# Tuning a nanobody against an FmdE domain protein

The target is a formylmethanofuran dehydrogenase subunit E (FmdE) domain-containing protein from Thermoplasmata.

Target sequence: MYEALKQIKNFHGHLGPYAVIGYRMGLIAKEKVNGNPFSLNATVWTNNIPPMSCVIDGIQISSGCTLGKGNISLKKSNFIKAEFYSKDGQFLQIVLKPEIKEEIDQNVNNKNIINYSEKIFKRSDFELFDIKK

Starting nanobody: QVQLQESGGGLVQPGGSLRLSCAASGRILSIHAASWFRQAPGKEREFVAVAIFVAGRTFYADSVQGRFTVSRDDAKNTVYLQMNSLKPEDTAVYYCAIYADTGEYDSDLYWGQGTQVTVSA

Backbone model:
């Protein structure tokens, strides 16, 4: 946990729940698909406005799908979904549960954001996401 | 609900060409990605090609690079594998897999039934 949160904070500039969500999505992708950052591709549905858009940074840190490598693409949406594809034809879909997004949007503030982000990091995959392979 | 129909296989001489089709029917909003695999008798299924249409990226196995091309026709919900300069080692049953959006937030992977390609003198 501490190493992951440190990576997020160092890259993203602070610790937030959507960066944590994205970090968790990228970990699932590496576990369930090819973990090689040069063979993995991501398409991320999110909006262009923080805090929701911070999911992009989390995915970049953990998955190795980055703008610099050209293996991450963005689609505008009002929901958070990531699709991961390997060069050997494997597919994975991860959708943030709408009730989790609503929970974050309604309860997180400047005073609790760090504590809330740590709580989100500790929740299980099936509590946070709908996952299809 | 969603069904894939593969076609375009058959017998061809070395150096020849075939175009495999993988047509999707049913309720599909969009095709996000498609891949092709093949399995020769007594061998394990192997990767041939993947096109990630939502990202505009395509990758090929080293053994087919430069000879095979994946494409699609969005109006027909059909994915193609153009196979040129065919060799006897390309002989296999070819399977398509389509990752398609069938509803809001929901994408699923669908497999074709397979089509035989035989490259023989």

The site is mostly β-strand, with aromatic target residues (Trp45, Tyr85, Phe91) among polar and charged ones (Asn41, Glu83, Asp130, Lys132). Numbering runs sequentially along each chain, without an antibody scheme, and mutations are always in the binder. The structures are computed, so every binding effect here is a prediction rather than a measurement.

## 1. I52L+F59L

Can leucine stand in for two hydrophobic CDR2 residues? Predicted affinity decreases sharply. In the starting design, binder Ile52 rests against target Asn41 and Tyr85, and binder Phe59 against target Asn41 and Lys87. The mutant cannot be placed reliably, which leaves the cause open, though shape may matter beyond hydrophobicity.

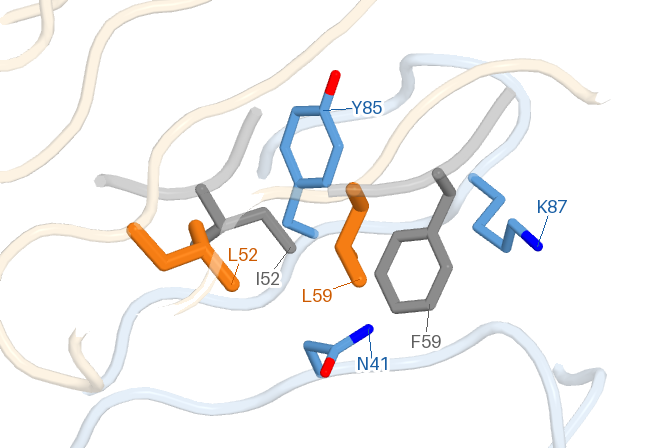
I52L+F59L beside target Asn41, Tyr85 and Lys87, with old side chains gray, new ones orange and target residues blue. The close-ups each come from a single predicted structure, whose polar contacts are dashed; the text counts only contacts that most of the models share.

## 2. Y105F+L109D

What happens when CDR3 sheds a hydroxyl and gains a charge? The pair is predicted to be very damaging. Binder Tyr105 lay against target Phe79 and Val95, and binder Leu109 against target Phe91. No dependable model emerges, but a carboxylate is plausibly a poor partner for that nonpolar ring.

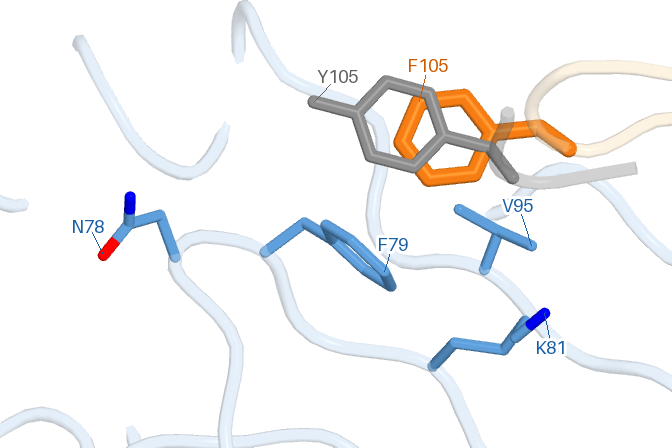
Y105F with target Phe79, Lys81 and Val95.

## 3. V50H+Y105Q

How do polar replacements fare in CDR2 and CDR3? They bring a large predicted loss, again with an uncertain binding geometry. Binder Val50 touched target Lys87, Gly89 and Phe91, where histidine may be too bulky or polar. Glutamine also removes the binder ring beside target Phe79 and Val95.

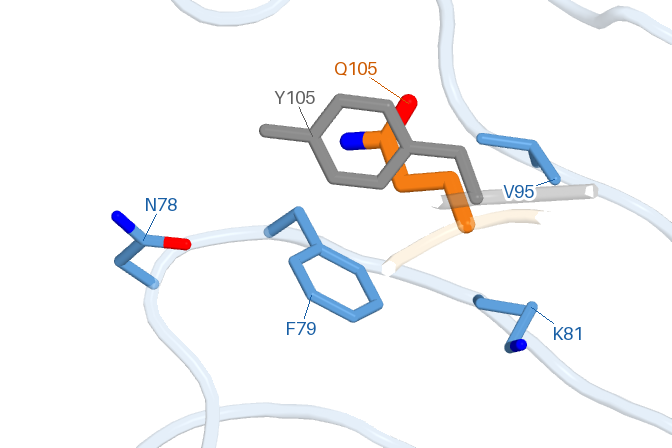
Y105Q with target Phe79, Lys81 and Val95.

## 4. D106Y+D108E

What comes of changing two CDR3 aspartates? Predicted affinity increases. Both formed salt bridges with target Lys132, and binder Glu108 keeps that pairing. Binder Tyr106 instead lies against target Val95 and hydrogen-bonds to target Asp130, although binder Ser107 loses a hydrogen bond to target Gln93. Removing a negative charge near Asp130 may help. This design becomes the current lead.

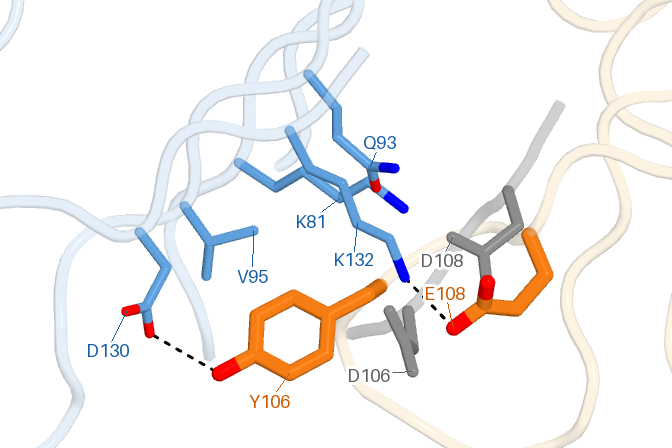
D106Y+D108E with target Val95, Asp130 and Lys132.

## 5. S35I+F59Q

What if CDR1 gains a hydrophobic residue while CDR2 gives one up? This is predicted to weaken binding greatly, and the complex cannot be modelled with confidence. Binder Ser35 only grazed target Gly89 and Phe91, and isoleucine may not fit there. Binder Gln59 also lacks the ring that met target Asn41 and Lys87.

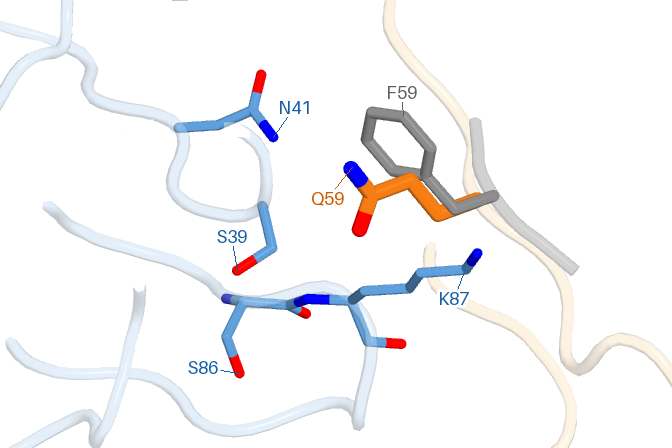
F59Q with target Asn41, Ser86 and Lys87.

## 6. A33F+V50F

How does the interface respond to two extra rings? They are predicted to destabilize the complex severely. Binder Phe33 touches target Tyr85 and Phe91, as alanine did, while binder position 50 moves from target Gly89 to Tyr85. Two large side chains converging on one tyrosine suggest crowding.

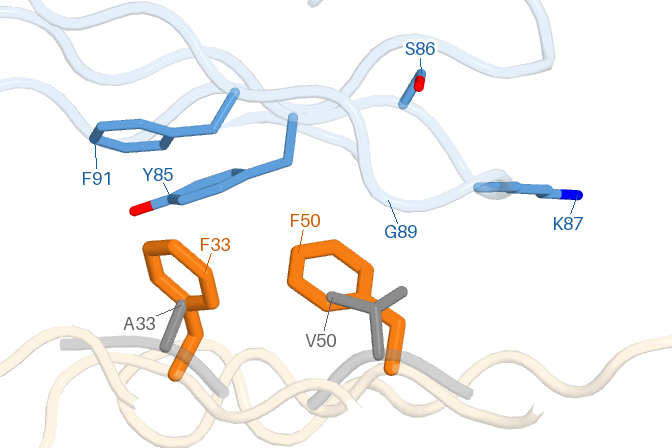
A33F+V50F with target Tyr85, Gly89 and Phe91.

## 7. Y106W+S107K

What do a larger ring and a lysine do in CDR3? The result is a steep predicted loss. Binder Trp106 spreads onto target Gln93, Ile131 and Lys132 but gives up the hydrogen bond to target Asp130. Binder Ser107 hydrogen-bonded to target Lys81 and Glu83; lysine forms a salt bridge with Glu83 but brings like charge close to Lys81. Binder His32 also loses its hydrogen bond to Glu83 and its contact with target Trp45, so the new charge may disturb a polar network.

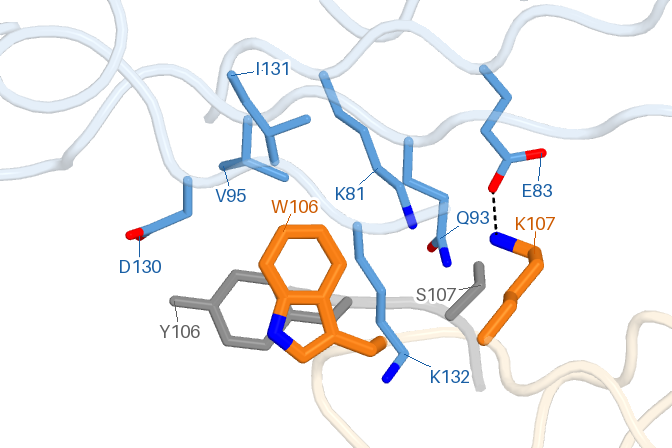
Y106W+S107K with target Lys81, Glu83, Asp130 and Lys132.

## 8. S35P+Y106W

How does that tryptophan behave alongside a CDR1 proline? The pair is predicted to be tolerated, with no clear gain, so the current lead stays. Binder Pro35 makes no lasting target contact, and binder Trp106 covers the same patch as before. This points to S107K as the likelier problem in step 7, without isolating it.

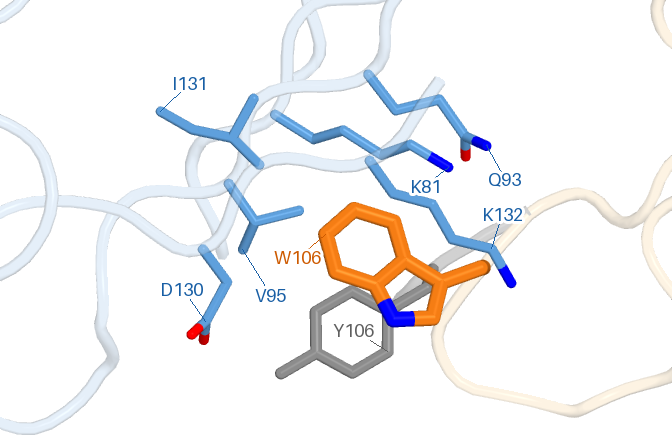
Y106W with target Gln93, Val95, Asp130 and Lys132.

## 9. H32M+R57N

What follows from methionine in CDR1 and asparagine in CDR2? Predicted affinity decreases steeply. Binder Asn57 preserves arginine's hydrogen bonds to target Asn41 and the Gly70 backbone. Binder Met32 still touches target Trp45 but cannot reproduce histidine's hydrogen bond to target Glu83, making it the stronger suspect.

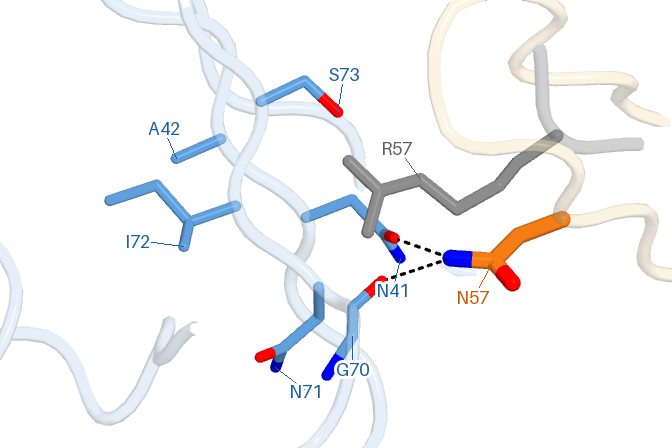
R57N with target Asn41 and Gly70.

## 10. R57T+Y106Q

What about smaller polar residues at positions 57 and 106? Predicted affinity is essentially unchanged, and the current lead is kept. Binder Thr57 has no steady target partner, while binder Gln106 trades tyrosine's contacts for a hydrogen bond to target Lys132. Both positions appear permissive, which strengthens the suspicion of H32M in step 9.

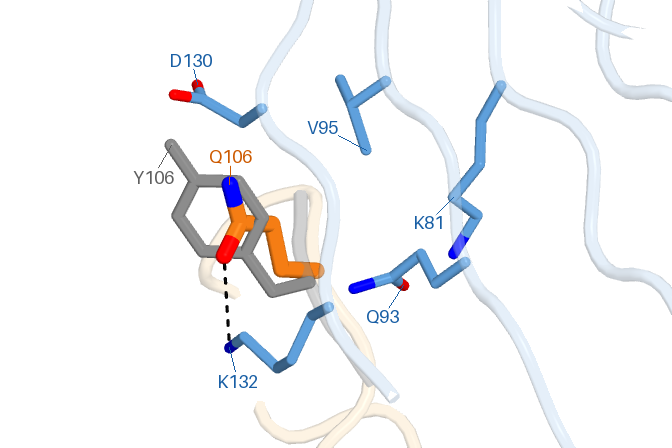
Y106Q with target Val95, Asp130 and Lys132.

## 11. R57K+Y99R

How does lysine in CDR2 combine with arginine in CDR3? The pair is predicted to be highly advantageous and becomes the current lead. Binder Lys57 keeps the hydrogen bond to the target's Gly70 backbone but lets go of target Asn41. Binder Arg99 lies against target Phe91, as tyrosine did, and binder Val50 shifts from target Gly89 to Tyr85. A cation beside an aromatic ring can be favorable, but the contacts do not explain so large a gain.

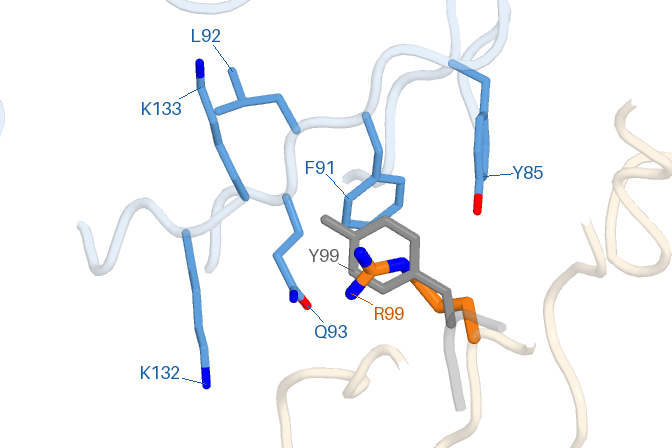
Y99R with target Tyr85, Phe91 and Gln93.

## 12. F53I+D101Q

What is the effect of isoleucine in CDR2 with glutamine in CDR3? They are predicted to strengthen binding, and the current lead now carries both. Neither position steadily touches the target, before or after. However, binder Ile52 regains target Asn41, lost in step 11, and binder Phe59 reaches target Tyr85 and Ser86, while binder Phe47 leaves target Lys87. The benefit may come indirectly, through loop shape.

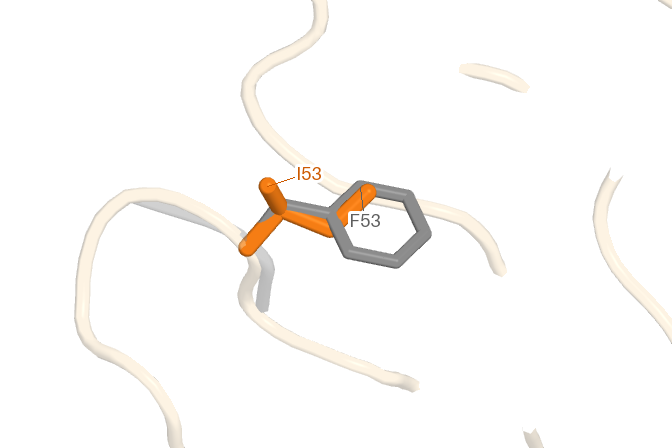
F53I, with no target residue near enough to be drawn.

## 13. A55F+Y105A

What if a ring is added to CDR2 and another removed from CDR3? The exchange is predicted to weaken binding. Where alanine scarcely reached the target, binder Phe55 meets target Asn41, Asn71, Ile72 and Ser73, but the contacts gained in step 12 disappear. Binder Ala105 keeps target Phe79 and a backbone hydrogen bond to target Lys81, yet loses target Val95 and Pro98. Either change could be responsible.

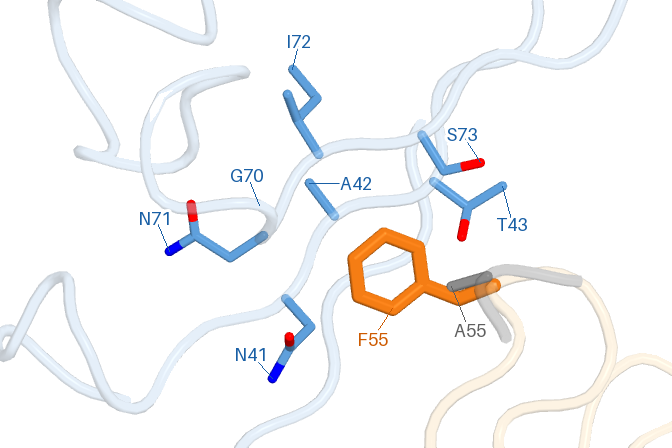
A55F with target Asn41, Asn71, Ile72 and Ser73.

## 14. A33S+R99K

How do two conservative mutations play out? They are predicted to be strongly damaging. In the current lead, binder Arg99 hydrogen-bonds to target Tyr85; lysine keeps only the contact with target Phe91. Binder Ser33 now hydrogen-bonds to Tyr85, and binder Phe59 loses touch with that ring. Positive charge alone may not replace arginine's flat guanidinium group, though the serine could share the blame.

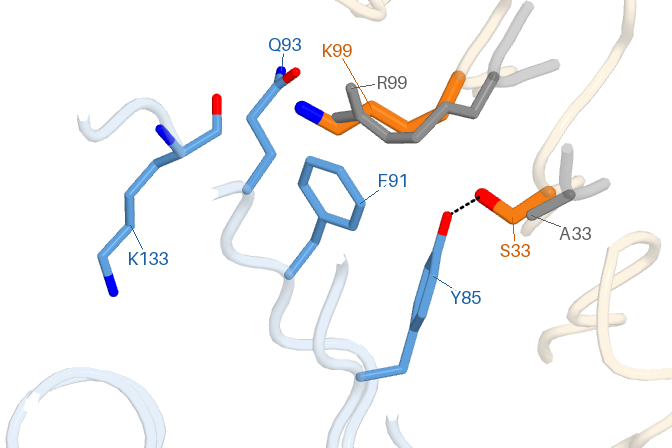
A33S+R99K with target Tyr85 and Phe91.

## 15. H32D+F59N

What happens with aspartate in CDR1 and asparagine in CDR2? There is a large predicted loss. Binder Asp32 replaces a hydrogen bond to target Glu83 with probable charge repulsion. Binder Asn59 hydrogen-bonds to the target's Ser86 backbone but gives up the ring's contacts with target Asn41 and Tyr85. Binder Val54 also loses target Trp45 and Lys75.

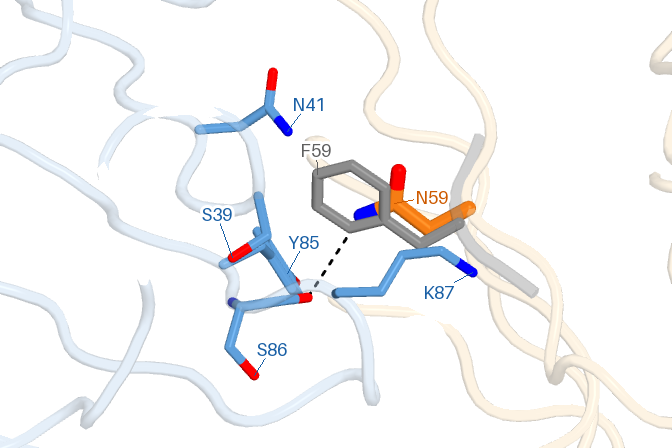
F59N with target Asn41, Tyr85, Ser86 and Lys87.

## The resulting design

The best design comes from step 12 and carries F53I+R57K+Y99R+D101Q+D106Y+D108E. Its interface is confidently modelled, and its predicted affinity is far above that of the starting nanobody.

Final sequence: QVQLQESGGGLVQPGGSLRLSCAASGRILSIHAASWFRQAPGKEREFVAVAIIVAGKTFYADSVQGRFTVSRDDAKNTVYLQMNSLKPEDTAVYYCAIRAQTGEYYSELYWGQGTQVTVSA

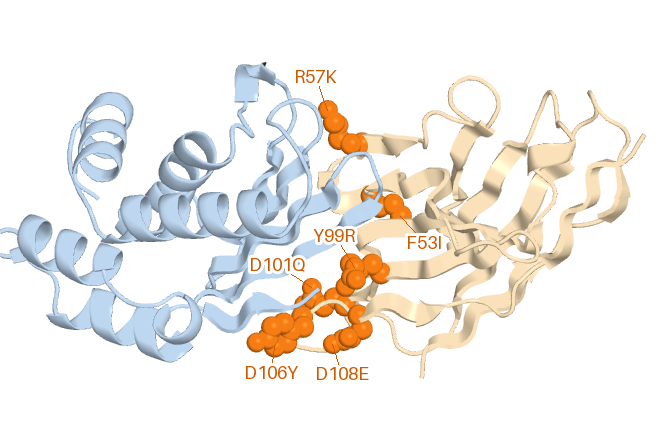
The whole final complex, with the target pale blue, the binder pale orange and side chains that differ from the start as orange spheres.

## What this target wants

Because mutations came in pairs, preferences at single positions are inferences. Around target Tyr85 and Phe91, the predictions favor compact binder residues at 33 and 50, isoleucine at 52, phenylalanine at 59 and arginine at 99. Target Glu83 appears to want neutral hydrogen-bond donors, supplied by binder His32 and Ser107. Binder Tyr105 suits the nonpolar patch of target Phe79, Val95 and Pro98, while an acid at binder 108 pairs with target Lys132. Binder positions 57 and 106 allow more variety, with lysine and tyrosine in the best design.

The predictions argue against crowding target Tyr85, placing an acid beside target Glu83 or a lysine beside target Lys81, and removing the rings at binder 59 and 105. They also favor exploring loop positions that do not touch the target, such as binder 53 and 101.